User: What surface does this antibody Fv cover on its target, a bacterial DUF1971 domain-containing protein?

Target: MSAPTPYRSTPVFDQDTLPAALRARHTTKAGVWGVIRVLEGELRLTILEPPSEVVITPGNPAVILPQQPHLVTPLGPMRMQVDFYDEAPN

Starting Fv: VH: QITLKESGPTLVKPTQTLTLTCTFSGFSLSTYDTADSWIRQPPGKALEWLASIDGDDHVNYNPSLKSRLTVTKDTSKNQVVLTMTNMDPVDTATYYCARLEYSGYDYWGQGTLVTVSS VL: DIQMTQSPSSLSTSVGDRVTITCRASQDIDDFLAWYQQKPGKAPKLLIYDADDLESGVASRFSGSGSGTDFTFTISSLQPEDVATYFCQQGLRNPVTFGQGTKLEIK

Here is the predicted structure of the unmutated complex.
């Protein structure tokens, strides 16, 4: 069984290049899933509705549901990338 | 009702340090789900992003200006402060503070024109 | 840095006409694109965010479309109060960058 392929990915960001838009409340579009991958270090994912938090580490990606309000916060030096899917990524 | 207001000097001499304050009303800076930015506009030219500060007080700076900029937040006064060193006549612009939500700046201050000349 | 190029740089047209302005990003910015209206002496006003989402309180004659590198802003029927400069902004990559603007006038 082959995994879905992302149609787009962000650049790799580190704690200095991660844009303010991703550090503040935002969503993906309807029908678009995001998969947040941490390549090095740690990144806090804050889901705003309902409220929850998780720390993302290498090898343990997090899935953002379509239109799910969230933001991310580096917990020190880190590198991360977001992959976008037009279908559920698993 | 959310409002932002820039305050500080309108005339600065070359080499001096500019300090501008953005005061928020109707919204608490202790909320961590927004980001606030300083953005300037030289007369007749495009807007230029200077820096952003998020709810965890993390600051991102425009790399071309990073050595000259400092942004701090004072939540007790509901203020964000921009400091820009070594001002030059090319820095003459209207300086705005703005709140970022989603991919856009939904609230802006009225802006303050800062003129740099002797 | 991501360059944002708008077309046209100025436009003069009649009340009731359909207005179309384009914005091209030098790199893929997905839908991290906003459109603003700015009148002389005033701060910008957000009209469209996330490429095609209308900001609350903004008239329905304004719309946006596109993703990736090519984006379009439309006024379906131009009104006298729409005389302004319009510009796009990308927020995917630092530094945040803005288009140079399109000056819209009524002839």
């Amino acid at each position: 069984m082959s995994a879905p392929t992302p149609y787009r990915s962000t650049p790799v960001f580190d704690q200095d290049t991660l844009p303010a838009a991703l550090r503040a409340r935002h969503t993906t579009k309807a029908g678009v899933w995001g998969v947040i991958r941490v390549l090095e270090g740690e990144l806090r994912l804050t889901i705003l509705e309902p409220p929850s938090e998780v720390v993302i580490t290498p090898g343990n990606p997090a899935v953002i549901l379509p239109q799910q309000p969230h933001l991310v916060t580096p917990l020190g030096p880190m590198r991360m990338q977001v992959d976008f899917y037009d279908e559920a990524p698993n | 009702q959310i409002t932002l207001k820039e305050s500080g000097p309108t005339l600065v001499k070359p080499t001096q340090t500019l300090t501008l304050t953005c005061t928020f009303s109707g919204f608490s800076l202790s909320t961590y789900d927004t980001a606030d930015s300083w953005i300037r506009q030289p007369p007749g030219k495009a807007l230029e992003w200077l820096a952003s500060i998020d709810g965890d007080d993390h600051v991102n700076y425009n790399p071309s200006l990073k050595s000259r900029l400092t942004v701090t937040k004072d939540t007790s006064k509901n203020q964000v402060v921009l400091t820009m060193t070594n001002m030059d006549p090319v820095d003459t612009a209207t300086y705005y503070c703005a709140r970022l939500e989603y991919s856009g700046y939904d609230y802006w201050g009225q802006g303050t024109l800062v003129t740099v000349s002797s | 840095d991501i360059q944002m190029t708008q077309s046209p740089s100025s436009l003069s047209t009649s009340v009731g006409d359909r207005v179309t302005i384009t914005c091209r990003a030098s790199q893929d910015i997905d839908d991290f694109l906003a459109w603003y209206q700015q009148k002389p002496g005033k701060a910008p006003k957000l009209l469209i965010y996330d490429a095609d989402d209308l900001e609350s309180g903004v008239a329905s004659r304004f719309s946006g479309s596109g993703s990736g590198t090519d984006f379009t802003f439309t006024i379906s029927s131009l009104q006298p109060e729409d005389v302004a400069t319009y510009f796009c902004q990308q927020g995917l990559r630092n530094p945040v960058t803005f288009g140079q603007g399109t000056k819209l006038e009524i002839k």

Advisor: It covers a short helix, A20 to R23, with neighboring loops and strands. Basic R8, R23, R25, R44 and K29 lie among nonpolar spots such as P11 and F13. Binder residues carry HC or LC for heavy or light chain, numbered sequentially along each; target residues have no prefix. All structures and binding effects here come from computation, not measurement.

User: Does HC Y102T make this binder stickier?

Advisor: No, it is predicted to be about equally sticky. In CDR-H3, tyrosine rests against H26 and T27 and shares a backbone hydrogen bond with R25. Threonine keeps no steady contact, so the contacts don't explain the tolerance. Tyrosine stays.

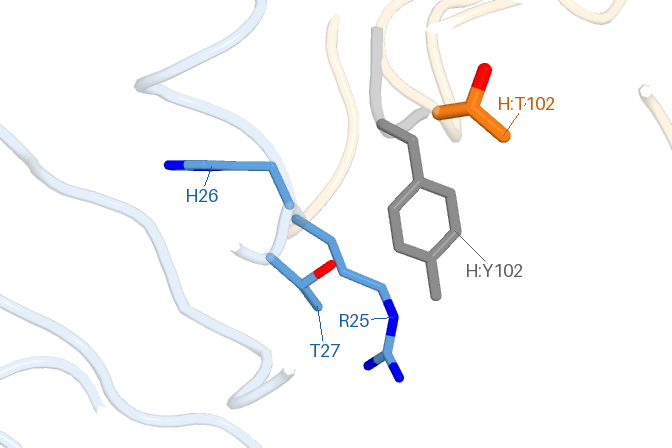
HC Y102T beside R25, H26 and T27, with the old side chain gray, the new orange and target residues blue. In every panel, a dashed line is a polar contact in that particular model; some don't hold up in repeat predictions, and the text doesn't count them.

User: I'm curious whether LC F32T leaves the target bound more firmly.

Advisor: No, less firmly in the prediction, so phenylalanine stays. Its CDR-L1 ring lies against L22, a contact threonine loses, and the HC D33 salt bridge to R25 also disappears. Threonine is probably too small or polar here.

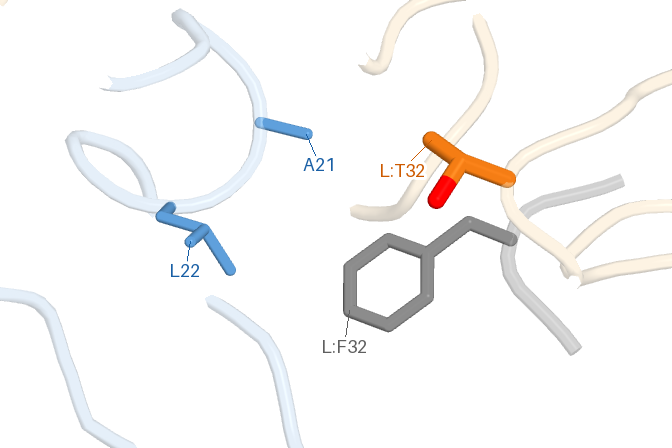
LC F32T near target A21 and L22.

User: In which direction does HC E101A push binding?

Advisor: Nowhere; predicted binding stays put, and the change is dropped. Alanine removes this CDR-H3 glutamate's salt bridge to R25, suggesting the pair brings little net benefit.

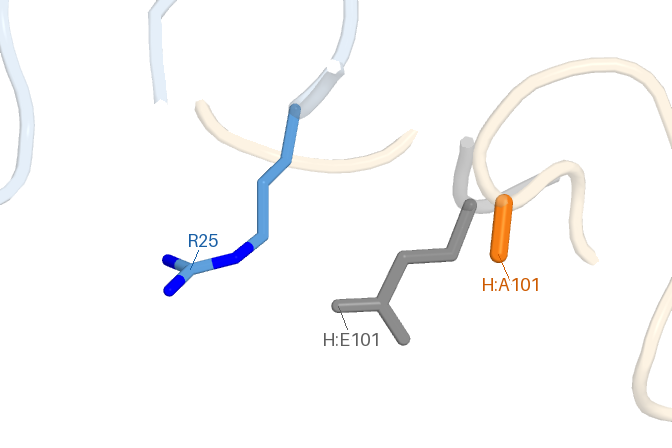
HC E101A near target R25.

User: quick q: does HC E101R make it bind better?

Advisor: Yes, predicted binding goes up, making this the running best. The salt bridge gives way to a positive charge near the positive R25. That would ordinarily repel, so the contacts leave the gain unexplained.

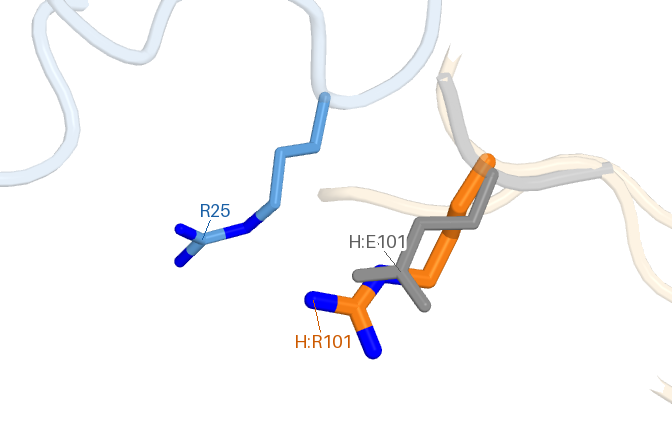
HC E101R near target R25.

User: Do HC Y32E and LC D52Y together make it stickier?

Advisor: No, this mutant is modelled as less sticky and is discarded. In CDR-H1, HC Y32 grazes R23 and L71; in CDR-L2, LC D52 forms a salt bridge with K29. Neither replacement holds a contact, and HC D33 stops packing against R25. This pair alone cannot show which change is responsible.

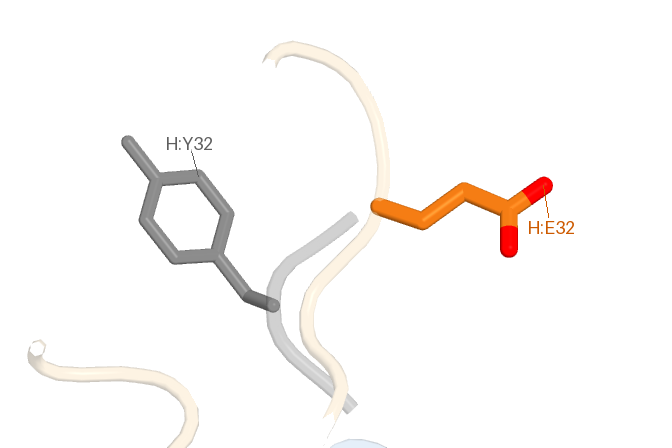
HC Y32E, with the old binder laid onto the new pose.

User: I'd appreciate your insight: does LC D52Y alone hold the target more firmly than the running best?

Advisor: No, just as firmly by prediction, so aspartate stays. Tyrosine trades the K29 salt bridge for packing against that lysine. The previous loss therefore seems to stem from HC Y32E or the combination.

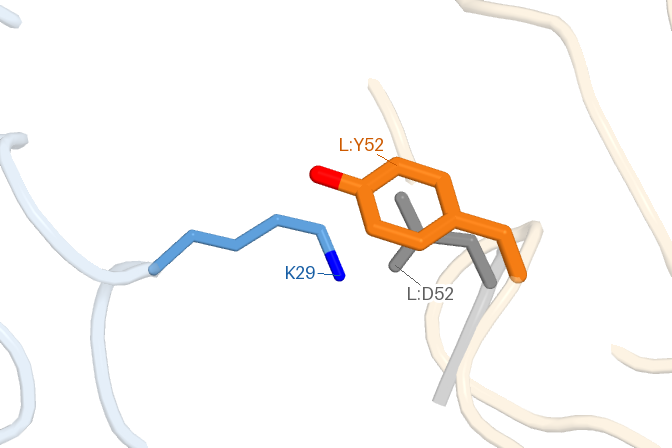
LC D52Y near target K29.

User: Which way does HC Y32I push binding?

Advisor: Upward, as computed, and it joins the running best. Tyrosine brushes R23 and L71; isoleucine brushes those and T46. A compact nonpolar side chain may fit this edge better, though such light contacts explain little.

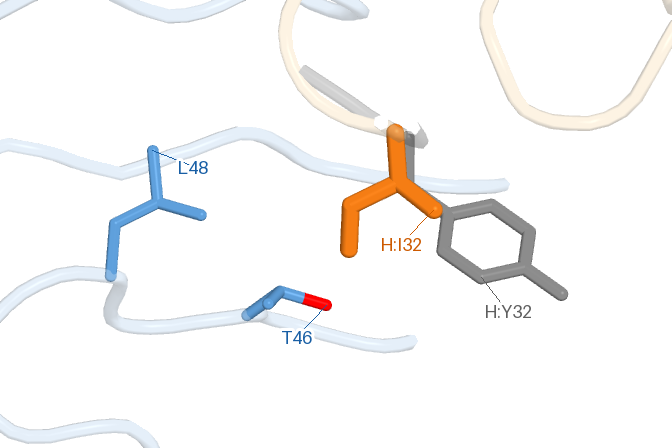
HC Y32I near target T46 and L48.

User: quick q: does LC F32L improve binding?

Advisor: No, predicted binding stays about the same, and phenylalanine remains. The ring now lies against A21 and L22, while leucine only skims A21. Since leucine is tolerated and threonine is not, hydrophobic bulk may matter more than aromaticity.

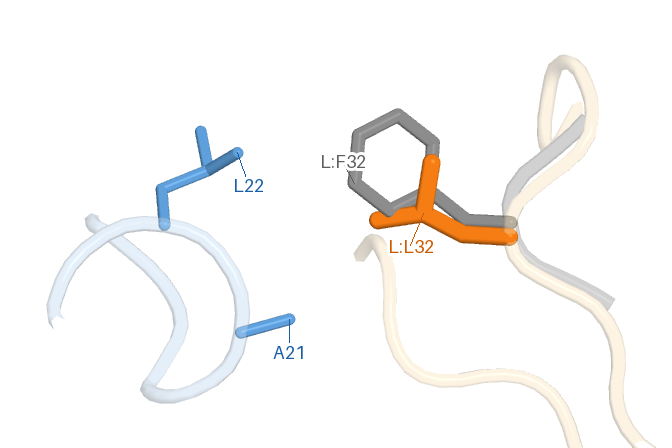
LC F32L near target A21 and L22.

User: Does HC R101Y make the binder stickier?

Advisor: Yes, it is predicted to be stickier and is carried forward. Tyrosine removes the like charge beside R25, packs against that arginine and hydrogen-bonds to it, plausibly explaining the gain. Neighboring HC Y102 adds a hydrogen bond to R25 while losing its H26 packing.

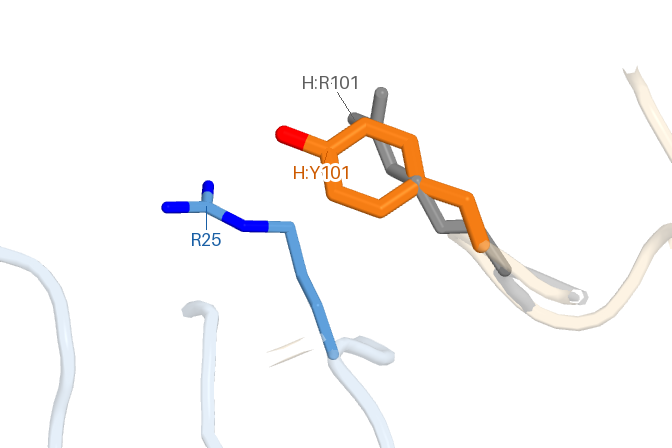
HC R101Y near target R25.

User: I'm curious whether LC L92F gives a firmer hold than the running best.

Advisor: No, the predicted hold is far weaker, so leucine stays. In CDR-L3, it nestles against P11 and F13. Phenylalanine meets T10 and P11 instead, while HC Y102 regains H26. Losing F13 may be the cost of a ring that fits this spot poorly.

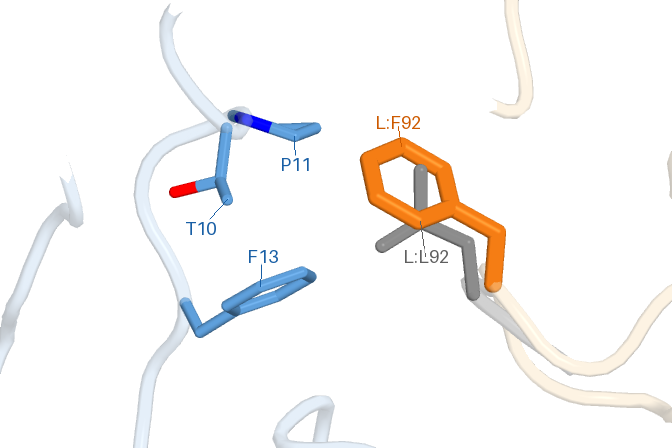
LC L92F near target T10, P11 and F13.

User: In which direction do HC N60L and HC Y102N push binding?

Advisor: Upward in the prediction, and both enter the running best. In CDR-H2, HC N60 only skirts D16, L18, P19, A20 and R23, whereas leucine settles against the last three. HC N102 keeps both hydrogen bonds to R25 but gives up tyrosine's packing with R25 and T27. HC D33 loses its R25 salt bridge, and HC H58 its R23 packing. Burying leucine against the helix may help, but neither change is tested alone.

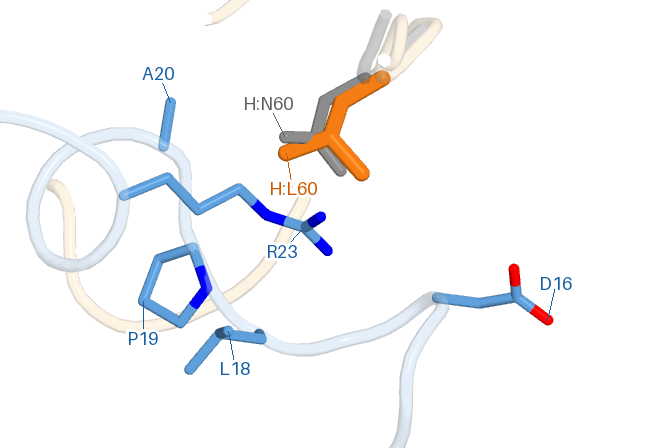
HC N60L near target D16, L18, P19, A20 and R23.

User: quick q: does HC D33E bind better?

Advisor: No, computed binding is about the same, so aspartate stays. Both residues touch L48 and bond backbone to backbone with R25. The longer glutamate adds packing and a salt bridge with R25, and HC I32 settles against L71, all without evident benefit.

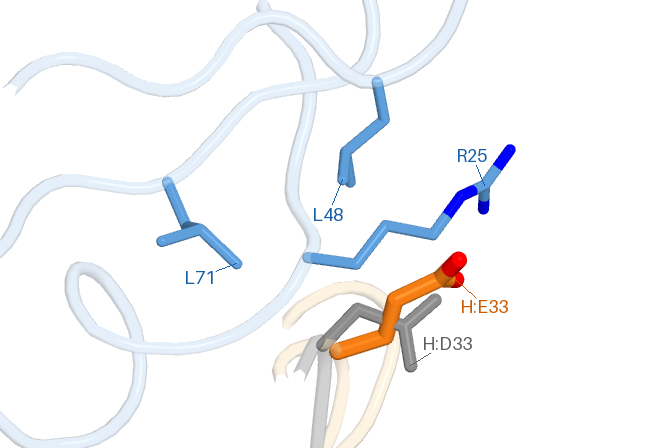
HC D33E near target R25, L48 and L71.

User: Do HC S103Q and LC D53E make it stickier?

Advisor: No, about equally sticky as modelled, and neither is kept. The CDR-H3 serine grazes R25 and H26, while glutamine leans on H26. LC E53 preserves aspartate's salt bridge to K29, and LC D31 gains one. That lysine may already have enough acidic partners.

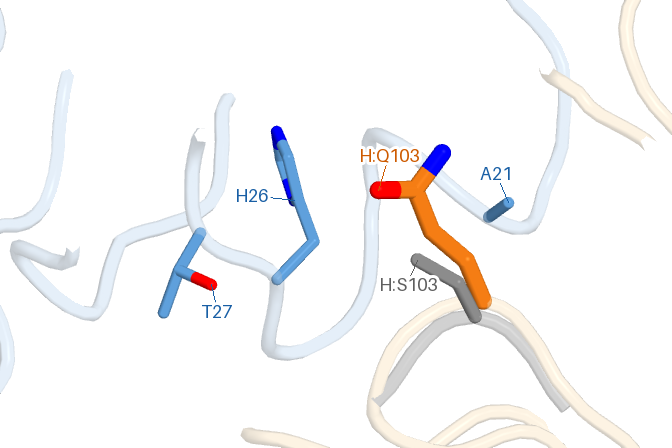
HC S103Q near target A21, H26 and T27.

User: I wonder whether LC D30R leaves the target more firmly bound.

Advisor: No, just as firmly by prediction, so aspartate remains. It packs and forms a salt bridge with R8. Arginine puts a like charge there, but lies along R8, T10 and P11 and hydrogen-bonds to the S9 backbone, while LC S67 bonds to R8. These gains may offset the repulsion.

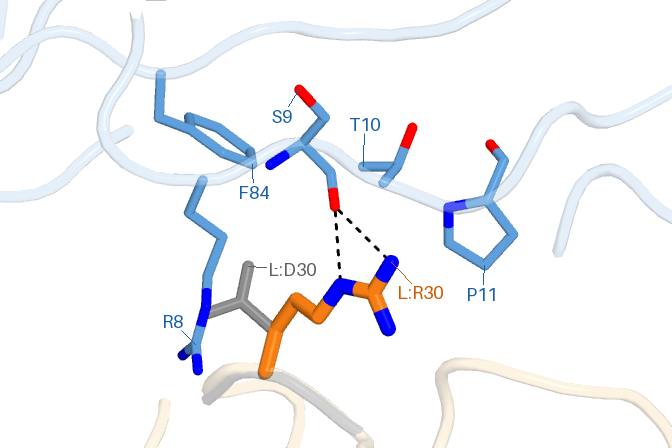
LC D30R near target R8, S9, T10, P11 and F84.

User: Where does HC H58F push binding?

Advisor: Nowhere; predicted binding stays put, and histidine is retained. This CDR-H2 residue lightly touches Q15 and R23. Phenylalanine sits more snugly against R23, apparently adding too little to matter.

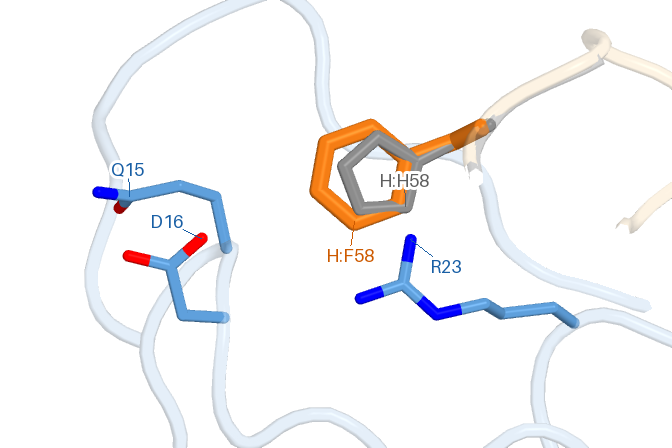
HC H58F near target Q15, D16 and R23.

User: quick q: does HC D33Q improve binding?

Advisor: No, expected binding stays about the same, and the running best stands. Glutamine keeps the R25 backbone bond and L48 contact and adds R25 packing, while HC I32 meets L71. Charge seems dispensable at this position.

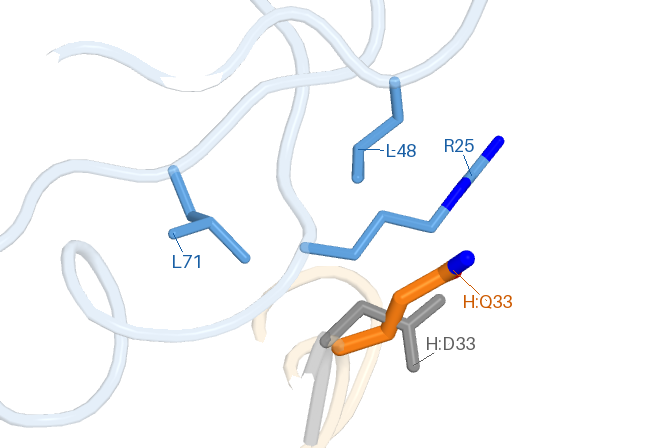
HC D33Q near target R25, L48 and L71.

User: Does HC Y101W make it stickier?

Advisor: No, it is predicted to be about equally sticky, so tyrosine stays. In the running best, tyrosine simply rests against R25, and tryptophan does likewise. One ring appears sufficient.

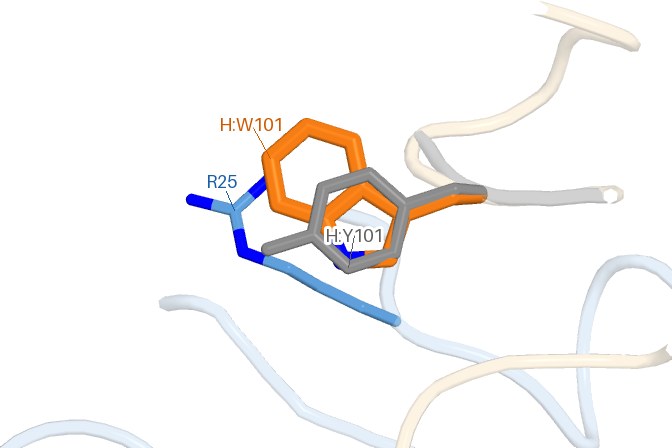
HC Y101W near target R25.

User: Which design is best overall, and what does this target want?

Advisor: The best carries HC Y32I, HC N60L, HC E101Y and HC Y102N, with LC unchanged. It is predicted to bind far better than the start, with a confidently modelled interface.

Final Fv: VH: QITLKESGPTLVKPTQTLTLTCTFSGFSLSTIDTADSWIRQPPGKALEWLASIDGDDHVLYNPSLKSRLTVTKDTSKNQVVLTMTNMDPVDTATYYCARLYNSGYDYWGQGTLVTVSS VL: DIQMTQSPSSLSTSVGDRVTITCRASQDIDDFLAWYQQKPGKAPKLLIYDADDLESGVASRFSGSGSGTDFTFTISSLQPEDVATYFCQQGLRNPVTFGQGTKLEIK

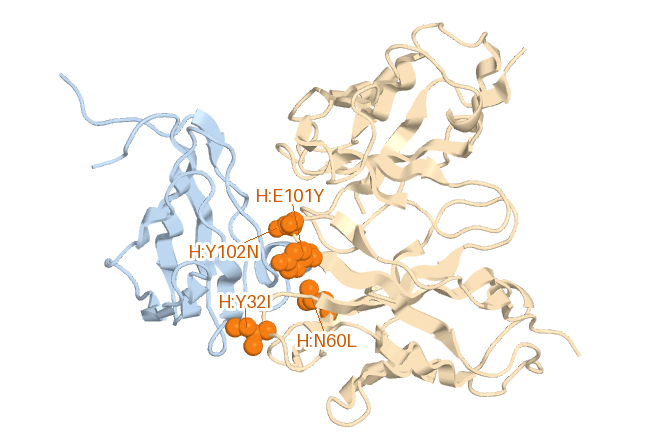
The final complex, with the target pale blue, the binder pale orange and side chains that differ from the start as orange spheres.

The predictions favor an aromatic residue at HC 101 against R25, flanked by backbone hydrogen bonds from HC 33 and HC 102, and a compact nonpolar residue at HC 32. They favor HC L60 and HC N102 as a pair, with the helix covered by hydrophobic HC L60, HC L100 and LC F32, and with LC L92 against P11 and F13.

Acidic residues meet the other basic sites: HC D54 at R23, HC D56 at R44, LC D28 and LC D30 at R8, and LC D52 and LC D53 at K29. Some are replaceable, and extra salt bridges bring no predicted gain. The predictions argue most strongly against phenylalanine at LC 92, and also against threonine at LC 32 and glutamate at HC 32, at least alongside LC D52Y.